The binder covered a surface of an archaeal ribonuclease HI where a helix runs through a short loop into an exposed β-strand. This patch offered backbone groups for hydrogen bonding, some nonpolar side chains and several charged ones. All structures and binding outcomes described here were computed, and none was measured experimentally.

Target sequence: MSCILFFDGACRGNPGPMAIGVVLMKNGKKLAELSKRLGIGTNNIAEWNALVEGLKLAMAHGCKELEVRGDSQLVIRQIKGQYMVKSDNLIPLFNEAKKLCCNFEKIDFKWINREENARTDTLSNDALDMKIREK

Starting minibinder, 92 residues: NAIIIPHKGARIIIEKVYTLSEGGYGIDIVNEPGNLKYSEEVLLKIRRELRKKGYKAVVIIGELPILYIRVPNDEEKVIKTVKDLIKIVEEQ

Folding the sequences together gives this model.
């Protein structure tokens, strides 16, 4: 059935600590969320990891048709084939995302502005803050 | 290192791809420039035929829709996939 996936990657510093936030929706209801710290990397690595983990989450919930929303114009254009992926550290993530896409019937990738992606932004920042606070 | 096969107004693009632990092939099917025959609806029909043969494939929606197939790192399987794909495209 049709689902809506939101993804966001956060990184404090470039390079710096990374985290991701993912929200999966179906029929106006939240099916799942993910908030996860990833270690040290870059903004683009965090965004691509958020997309990969989001696709895995949607697959695990049985989504067949997917609308994917993110505020990284680069990631959205790259996964749609509109921009080339040249970076050696991003190519494996790009190829993993495309492999995961093959588990769906069809996907609509949409770039959204940051204000429309507020919940995933909160989730990623909470993951970054949680580890710092617990120490 | 893409191989491009124009066929019946489609462009079939075959590319070896690398992930962390395994390689494979990606096959994109798109309209040739200026062609509109391979709409989202037509690509979904092609995808359905591919799925009947056990292939993993997705349609990426957009102004220029894409049918994408992922094939294991096995050149004989790639050749079989391309042959099956060409036959299915001819039936559209």
């Amino acid at each position: 059935m049709s689902c809506i996936l939101f993804f966001d990657g956060a990184c404090r510093g470039n390079p710096g600590p990374m985290a991701i936030g993912v929200v999966l929706m179906k029929n106006g209801k939240k099916l799942a969320e993910l908030s996860k710290r990833l270690g040290i990397g870059t903004n683009n690595i965090a965004e691509w990891n958020a997309l990969v983990e989001g696709l895995k989450l949607a697959m695990a919930h049985g989504c067949k048709e997917l609308e994917v929303r993110g505020d990284s114009q680069l990631v959205i254009r790259q996964i749609k084939g509109q921009y080339m992926v040249k970076s050696d550290n991003l190519i494996p993530l790009f190829n993993e995302a495309k492999k995961l896409c093959c588990n769906f019937e069809k996907i609509d990738f949409k770039w959204i502005n940051r204000e429309e992606n507020a919940r995933t932004d909160t989730l990623s920042n909470d993951a970054l803050d949680m580890k710092i606070r617990e120490k | 290192n893409a191989i491009i096969i124009p066929h019946k107004g489609a462009r079939i693009i075959i590319e070896k791809v690398y992930t962390l632990s395994e390689g494979g092939y990606g096959i994109d099917i798109v309209n040739e420039p200026g062609n509109l025959k391979y709409s989202e609806e037509v690509l979904l029909k092609i995808r359905r035929e591919l799925r009947k043969k056990g292939y993993k494939a997705v349609v990426i929606i957009g102004e220029l829709p894409i049918l994408y197939i992922r094939v294991p790192n096995d050149e004989e399987k790639v050749i079989k996939t391309v042959k099956d794909l060409i036959k299915i495209v001819e039936e559209q």

In the starting model, the binder's fourth strand and the loop after it, from Val58 to Ile61, ran alongside target residues Glu105 to Phe109. The binder's first helix flanked this pairing, while its residues Val17 to Leu20, Glu22, Asp28, Tyr68 and Arg70 met the target helix between Pro92 and Cys102. Each step made a change to the current lead and was compared with that lead, beginning with the starting design.

In step 1, V58N was worth a look because it greatly impaired predicted binding. In the binder's fourth strand, Val58 had nestled among target residues Cys101, Cys102, Phe104, Lys106 and Ile107. With asparagine there, the binder could not be placed reliably on the target. Asparagine is close to valine in size, so the likely problem was a polar amide in a largely nonpolar site.

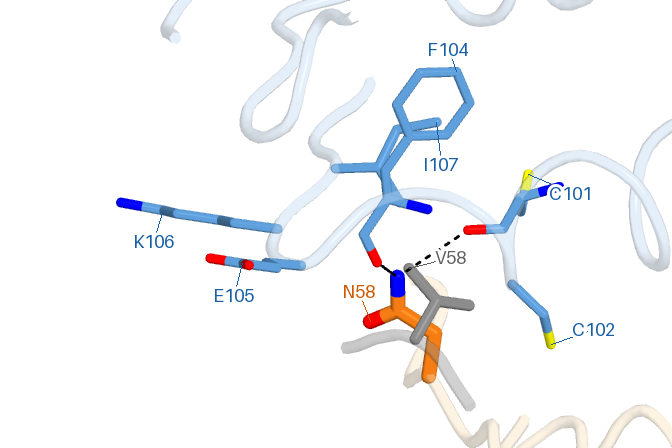
V58N, with the old side chain in gray, the new one in orange, and target residues including Cys101, Cys102, Phe104 and Ile107 in blue. Only one of the repeated predictions is pictured each time, with dashes for its possible hydrogen bonds; only those that persist from model to model count as bonds in the text.

When step 2 introduced I61D, the prediction was looser binding. Binder Ile61 had rested against target Lys106, Ile107 and Asp108 and shared a backbone hydrogen bond with Ile107. Aspartate lost these contacts and put a negative charge beside Asp108, which binder Glu40 now also approached. Binder Leu44 and Val58 lost contacts too. Charge repulsion probably outweighed the gains elsewhere, such as binder Leu20 reaching target Glu96.

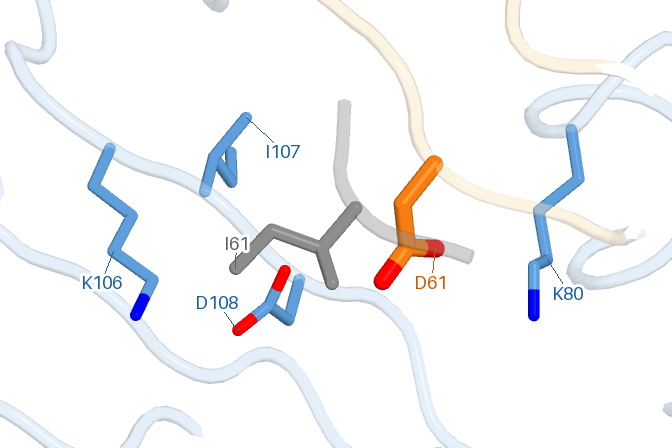
I61D beside target Lys80, Lys106, Ile107 and Asp108.

Bearing I61V in step 3, the binder was predicted to bind more strongly, and this design became the current lead. Valine kept the backbone hydrogen bond to target Ile107 and the contacts with Lys106 and Asp108, though it no longer packed against Ile107. A smaller β-branched side chain may have fitted the end of the strand more comfortably, but the contacts alone did not explain the gain.

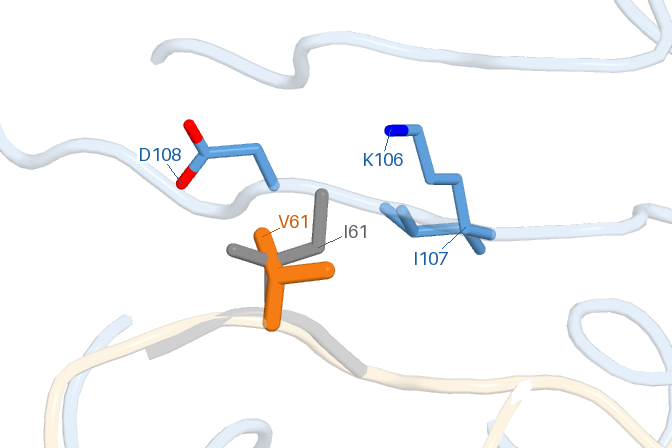
I61V beside target Lys106, Ile107 and Asp108.

V59R, in step 4, was a large loss for predicted binding. Binder Val59 had joined the fourth strand to the target through backbone hydrogen bonds with Glu105 and Ile107, and the variant had no dependable bound arrangement. Arginine offers the same backbone groups, so its bulk, charge or weaker preference for strands may have upset the pairing.

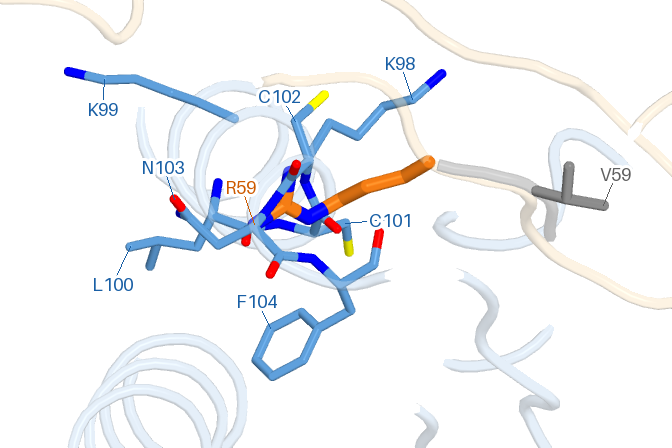
V59R laid onto the earlier design's pose, with target residues Lys98 through Phe104.

As for E22L in step 5, the binder ended up binding far worse in the prediction. Glu22, in a binder loop, had formed a salt bridge with Lys99 on the target helix. Leucine cannot pair with that charge, and the binder's position became uncertain, suggesting that the bridge helped hold this side of the interface.

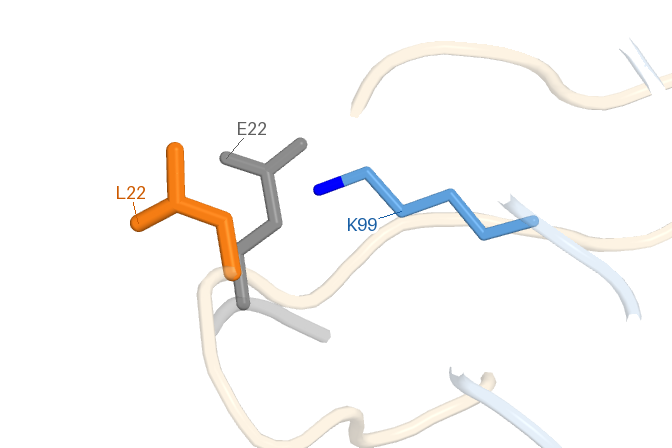
E22L beside target Lys99.

For predicted binding, V58M in step 6 was very harmful. Binder Val58's contacts around target Cys102, Phe104 and Ile107 gave way to a complex too uncertain to interpret. Methionine is nonpolar but longer and unbranched, so the site appeared to select for shape as well as hydrophobicity.

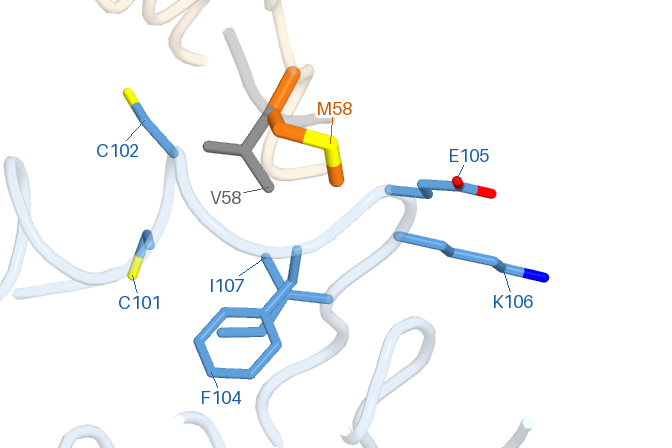
V58M among target Cys101, Cys102 and Phe104 through Ile107.

V58D, in step 7, was notable because it severely impaired modelled binding. No convincing placement remained once aspartate replaced the binder's valine at the junction of the target's helix and strand. Burying a carboxylate against target Cys101, Phe104 and Ile107 would strip it of water with little in return, a plausible reason for the loss.

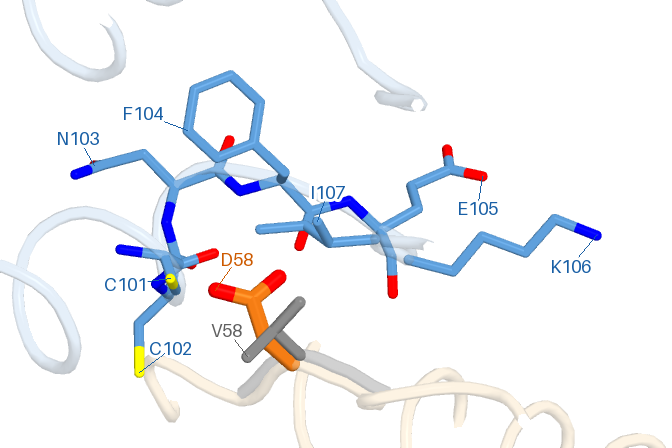
V58D laid onto the earlier design's pose, with target residues Cys101 through Ile107.

Introducing R70Q in step 8 left predicted binding about steady, and the change was not kept. Arg70, in the binder's fifth strand, had leaned against target Lys99. Glutamine preserved that contact and also touched Cys102, which suggested that a positive charge was dispensable here.

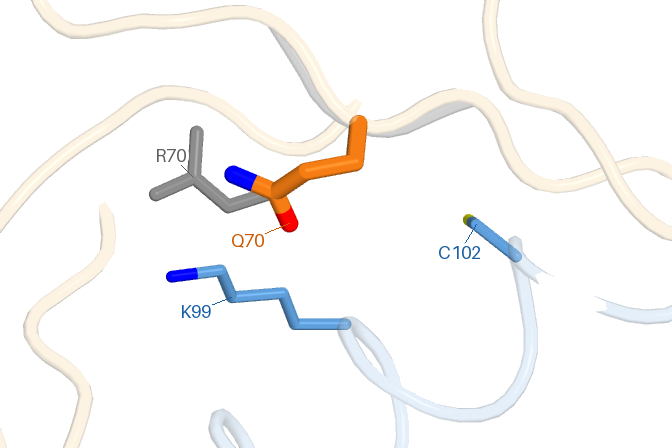
R70Q beside target Lys99 and Cys102.

With V58H in step 9, the binder was expected to bind much less strongly. Where binder Val58 had fitted between the end of the target helix and the adjoining strand, histidine yielded no trustworthy complex. Its ring is both larger and more polar than valine's side chain, so it probably combined the drawbacks of the earlier replacements.

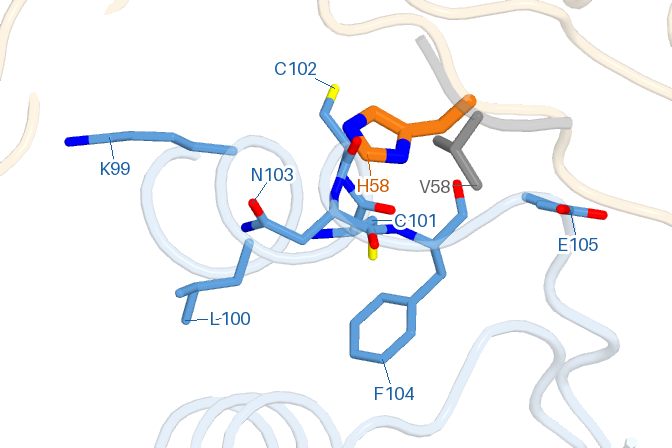
V58H laid onto the earlier design's pose, with target residues Lys99 through Glu105.

V17L, in step 10, was a loss for computed binding. Val17, in the binder's second strand, had touched target Asn95, and leucine did the same, so the contacts did not account for the decline. One possibility was that valine's β-branching supported the strand better.

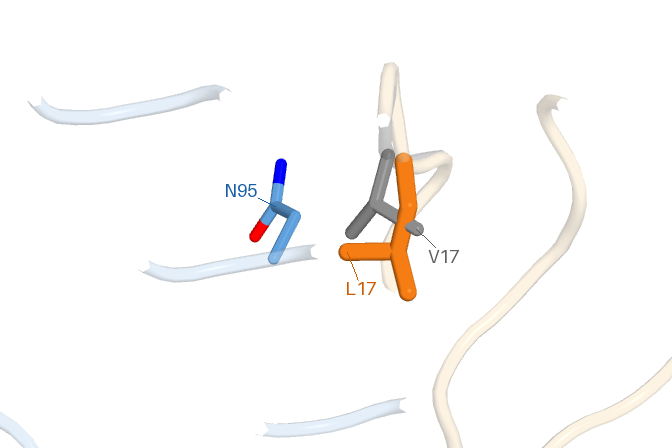
V17L beside target Asn95.

As for T19L in step 11, the binder came out with far worse predicted binding. Thr19, in a binder loop, had lain against target Asn95 and Glu96, whereas leucine found no consistent partner. The salt bridge from binder Asp28 to target Lys98 also disappeared. The larger, nonpolar side chain may have suited this polar face poorly and shifted the neighbouring interface.

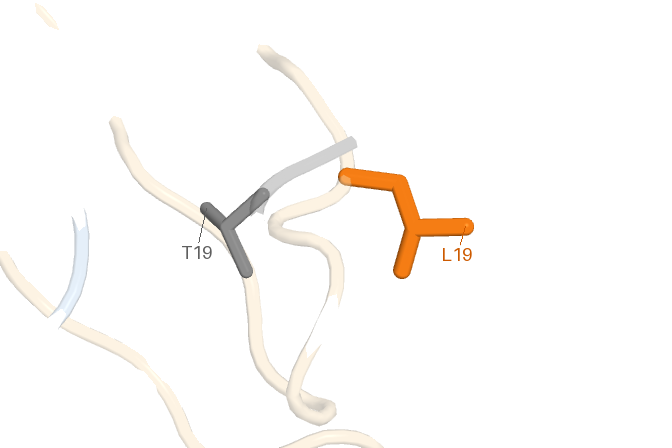
T19L with the old binder laid onto the new pose and no target residue close enough to be drawn.

For modelled binding, R47K in step 12 was harmful. Arg47, in the binder's first helix, had rested against target Glu105. Lysine kept that contact and added a salt bridge, while binder Arg51 gained its own bridge to Glu105 and hydrogen bonds to the backbone of target Cys102 and Phe104. These apparent gains left the result unexplained, although exposed charge pairs often contribute little because water competes for them.

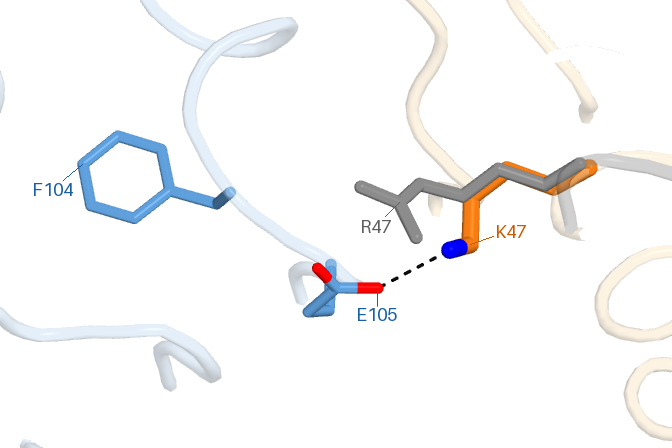
R47K beside target Phe104 and Glu105.

K56L, in step 13, was of interest because it hardly moved predicted binding, and the current lead stayed as it was. Lys56, in a binder loop, had only grazed target Cys102 and Asn103, and leucine just brushed Cys102. Such marginal contact probably explained why very different side chains served about equally well.

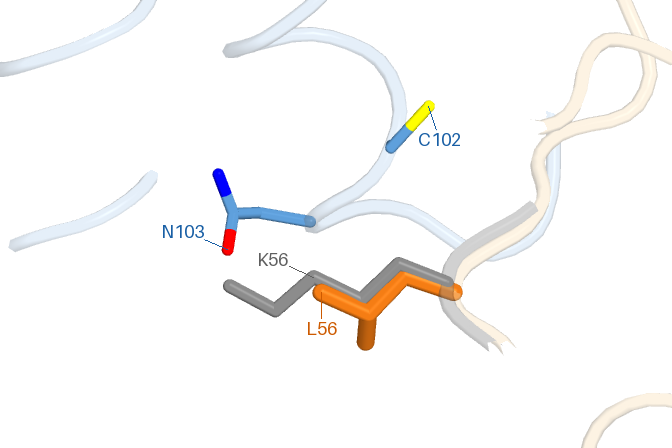
K56L beside target Cys102 and Asn103.

When step 14 introduced V61R, the computed result was much looser binding. Binder Val61 had contacted target Lys106 and Asp108 and hydrogen-bonded to the backbone of Ile107, but the variant could not be positioned with any certainty. Although arginine might in principle pair with Asp108, its length and the nearby positive charge of Lys106 may have worked against it.

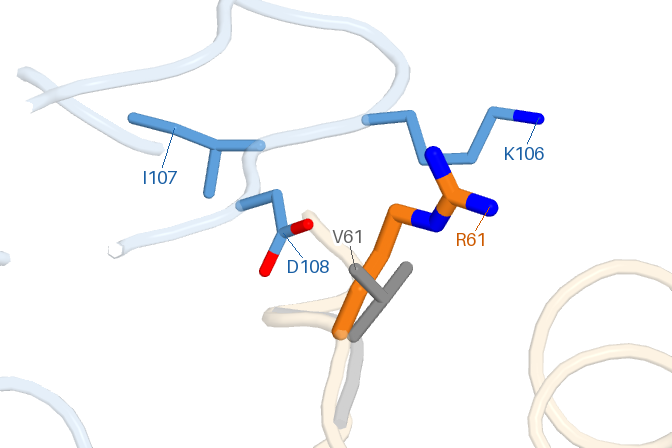
V61R beside target Lys106, Ile107 and Asp108.

Carrying V61H in step 15, the binder was predicted to bind far less strongly. Valine's fit along target Lys106 to Asp108 was again replaced by an unreliable placement. Together with the aspartate and arginine results, this suggested that binder position 61 needed a compact, nonpolar side chain despite its charged neighbours.

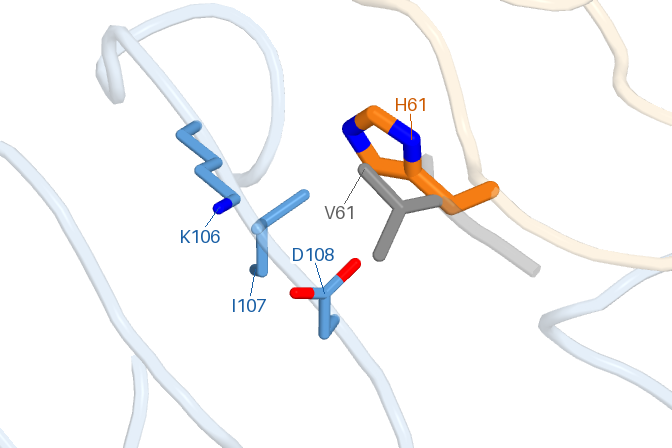
V61H beside target Lys106, Ile107 and Asp108.

R47N, in step 16, was a large gain for predicted binding and joined I61V in the current lead. In the preceding lead, binder Arg47 had simply touched target Glu105. Asparagine hydrogen-bonded to that residue's backbone, and binder Arg51 gained a bond to the backbone of target Cys102. The Arg51 bond had also appeared with R47K, so it was unlikely to be the whole explanation. Arg47 had itself reached the Glu105 backbone in the starting model, but a short amide may have made that bond at less cost in flexibility.

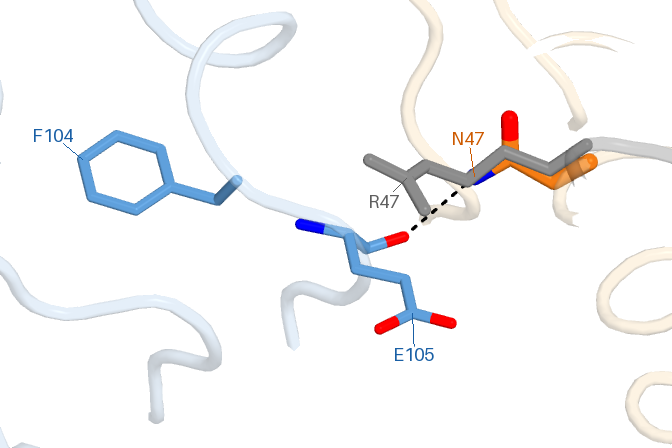
R47N beside target Phe104 and Glu105.

As for E22F in step 17, the binder ended up with worse modelled binding. Phenylalanine lay against target Lys99 but gave up the salt bridge made by binder Glu22. As with leucine in an earlier lead, a nonpolar side chain appeared unable to replace the charge pair, though the ring's contact may have softened the loss.

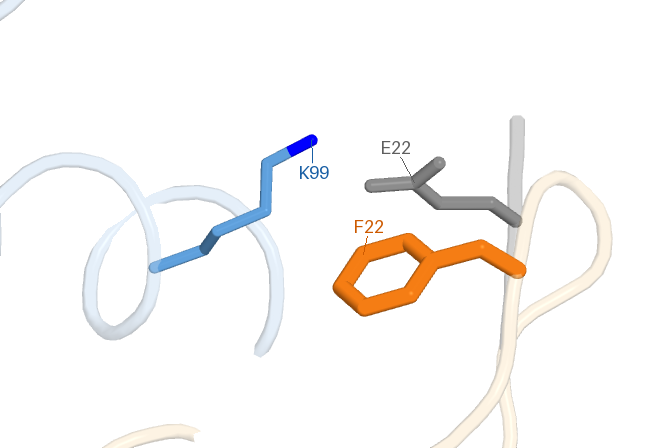
E22F beside target Lys99.

For predicted binding, R70Y in step 18 was beneficial, and it was carried into the current lead. Binder Arg70 had contacted target Lys99 and hydrogen-bonded to the backbone of Asn95, and tyrosine kept only the Lys99 contact. However, binder Thr19 now also touched Lys99, and both Thr19 and the backbone of binder Leu20 gained hydrogen bonds to target Glu96. Since glutamine had earlier removed the charge without benefit, the aromatic ring may have helped seat this loop against the target helix.

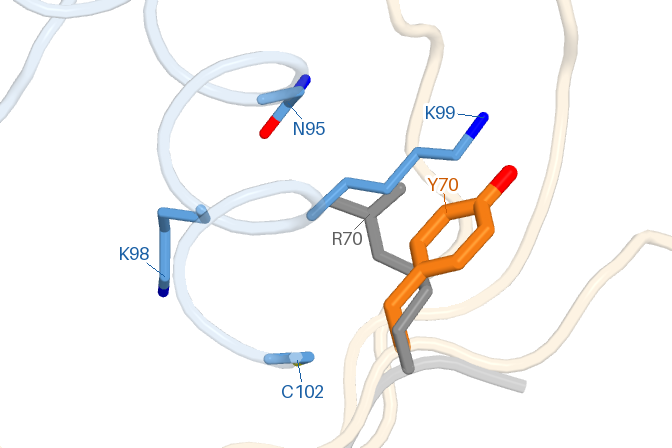
R70Y beside target Asn95, Lys98, Lys99 and Cys102.

The best design overall carried R47N/I61V/R70Y. It was predicted to bind far better than the starting design, and its interface was modelled with confidence.

Final sequence: NAIIIPHKGARIIIEKVYTLSEGGYGIDIVNEPGNLKYSEEVLLKINRELRKKGYKAVVIVGELPILYIYVPNDEEKVIKTVKDLIKIVEEQ

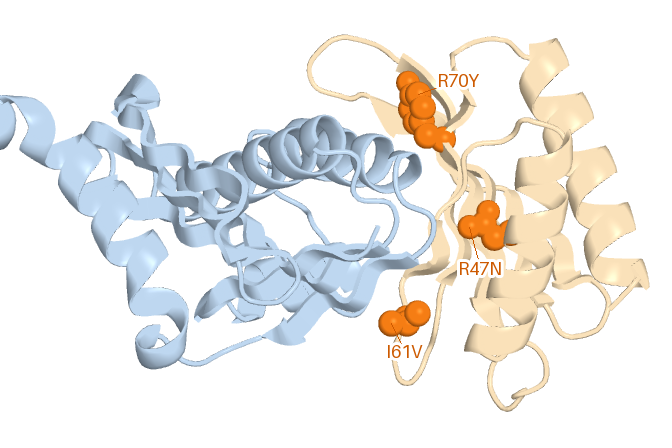
The whole final complex, with the target in pale blue, the binder in pale orange and the side chains that differ from the start as orange spheres.

Against this target, the predictions favored a binder strand paired with the backbone of Glu105 and Ile107, with compact, β-branched valines at binder positions 58, 59 and 61. Beside it, they favored a short, neutral asparagine at binder position 47, bonded to the target backbone. Along the target helix, the preferred binder residues were Val17 against Asn95, a small, polar Thr19 by Glu96, an acidic Glu22 paired with Lys99, and an aromatic Tyr70 against that same lysine. Binder position 56 appeared to matter little. The choices to avoid in the binder were polar, charged or longer side chains at 58 and 61, arginine at 59, long basic residues at 47, leucine at 17 or 19, and nonpolar replacements for Glu22.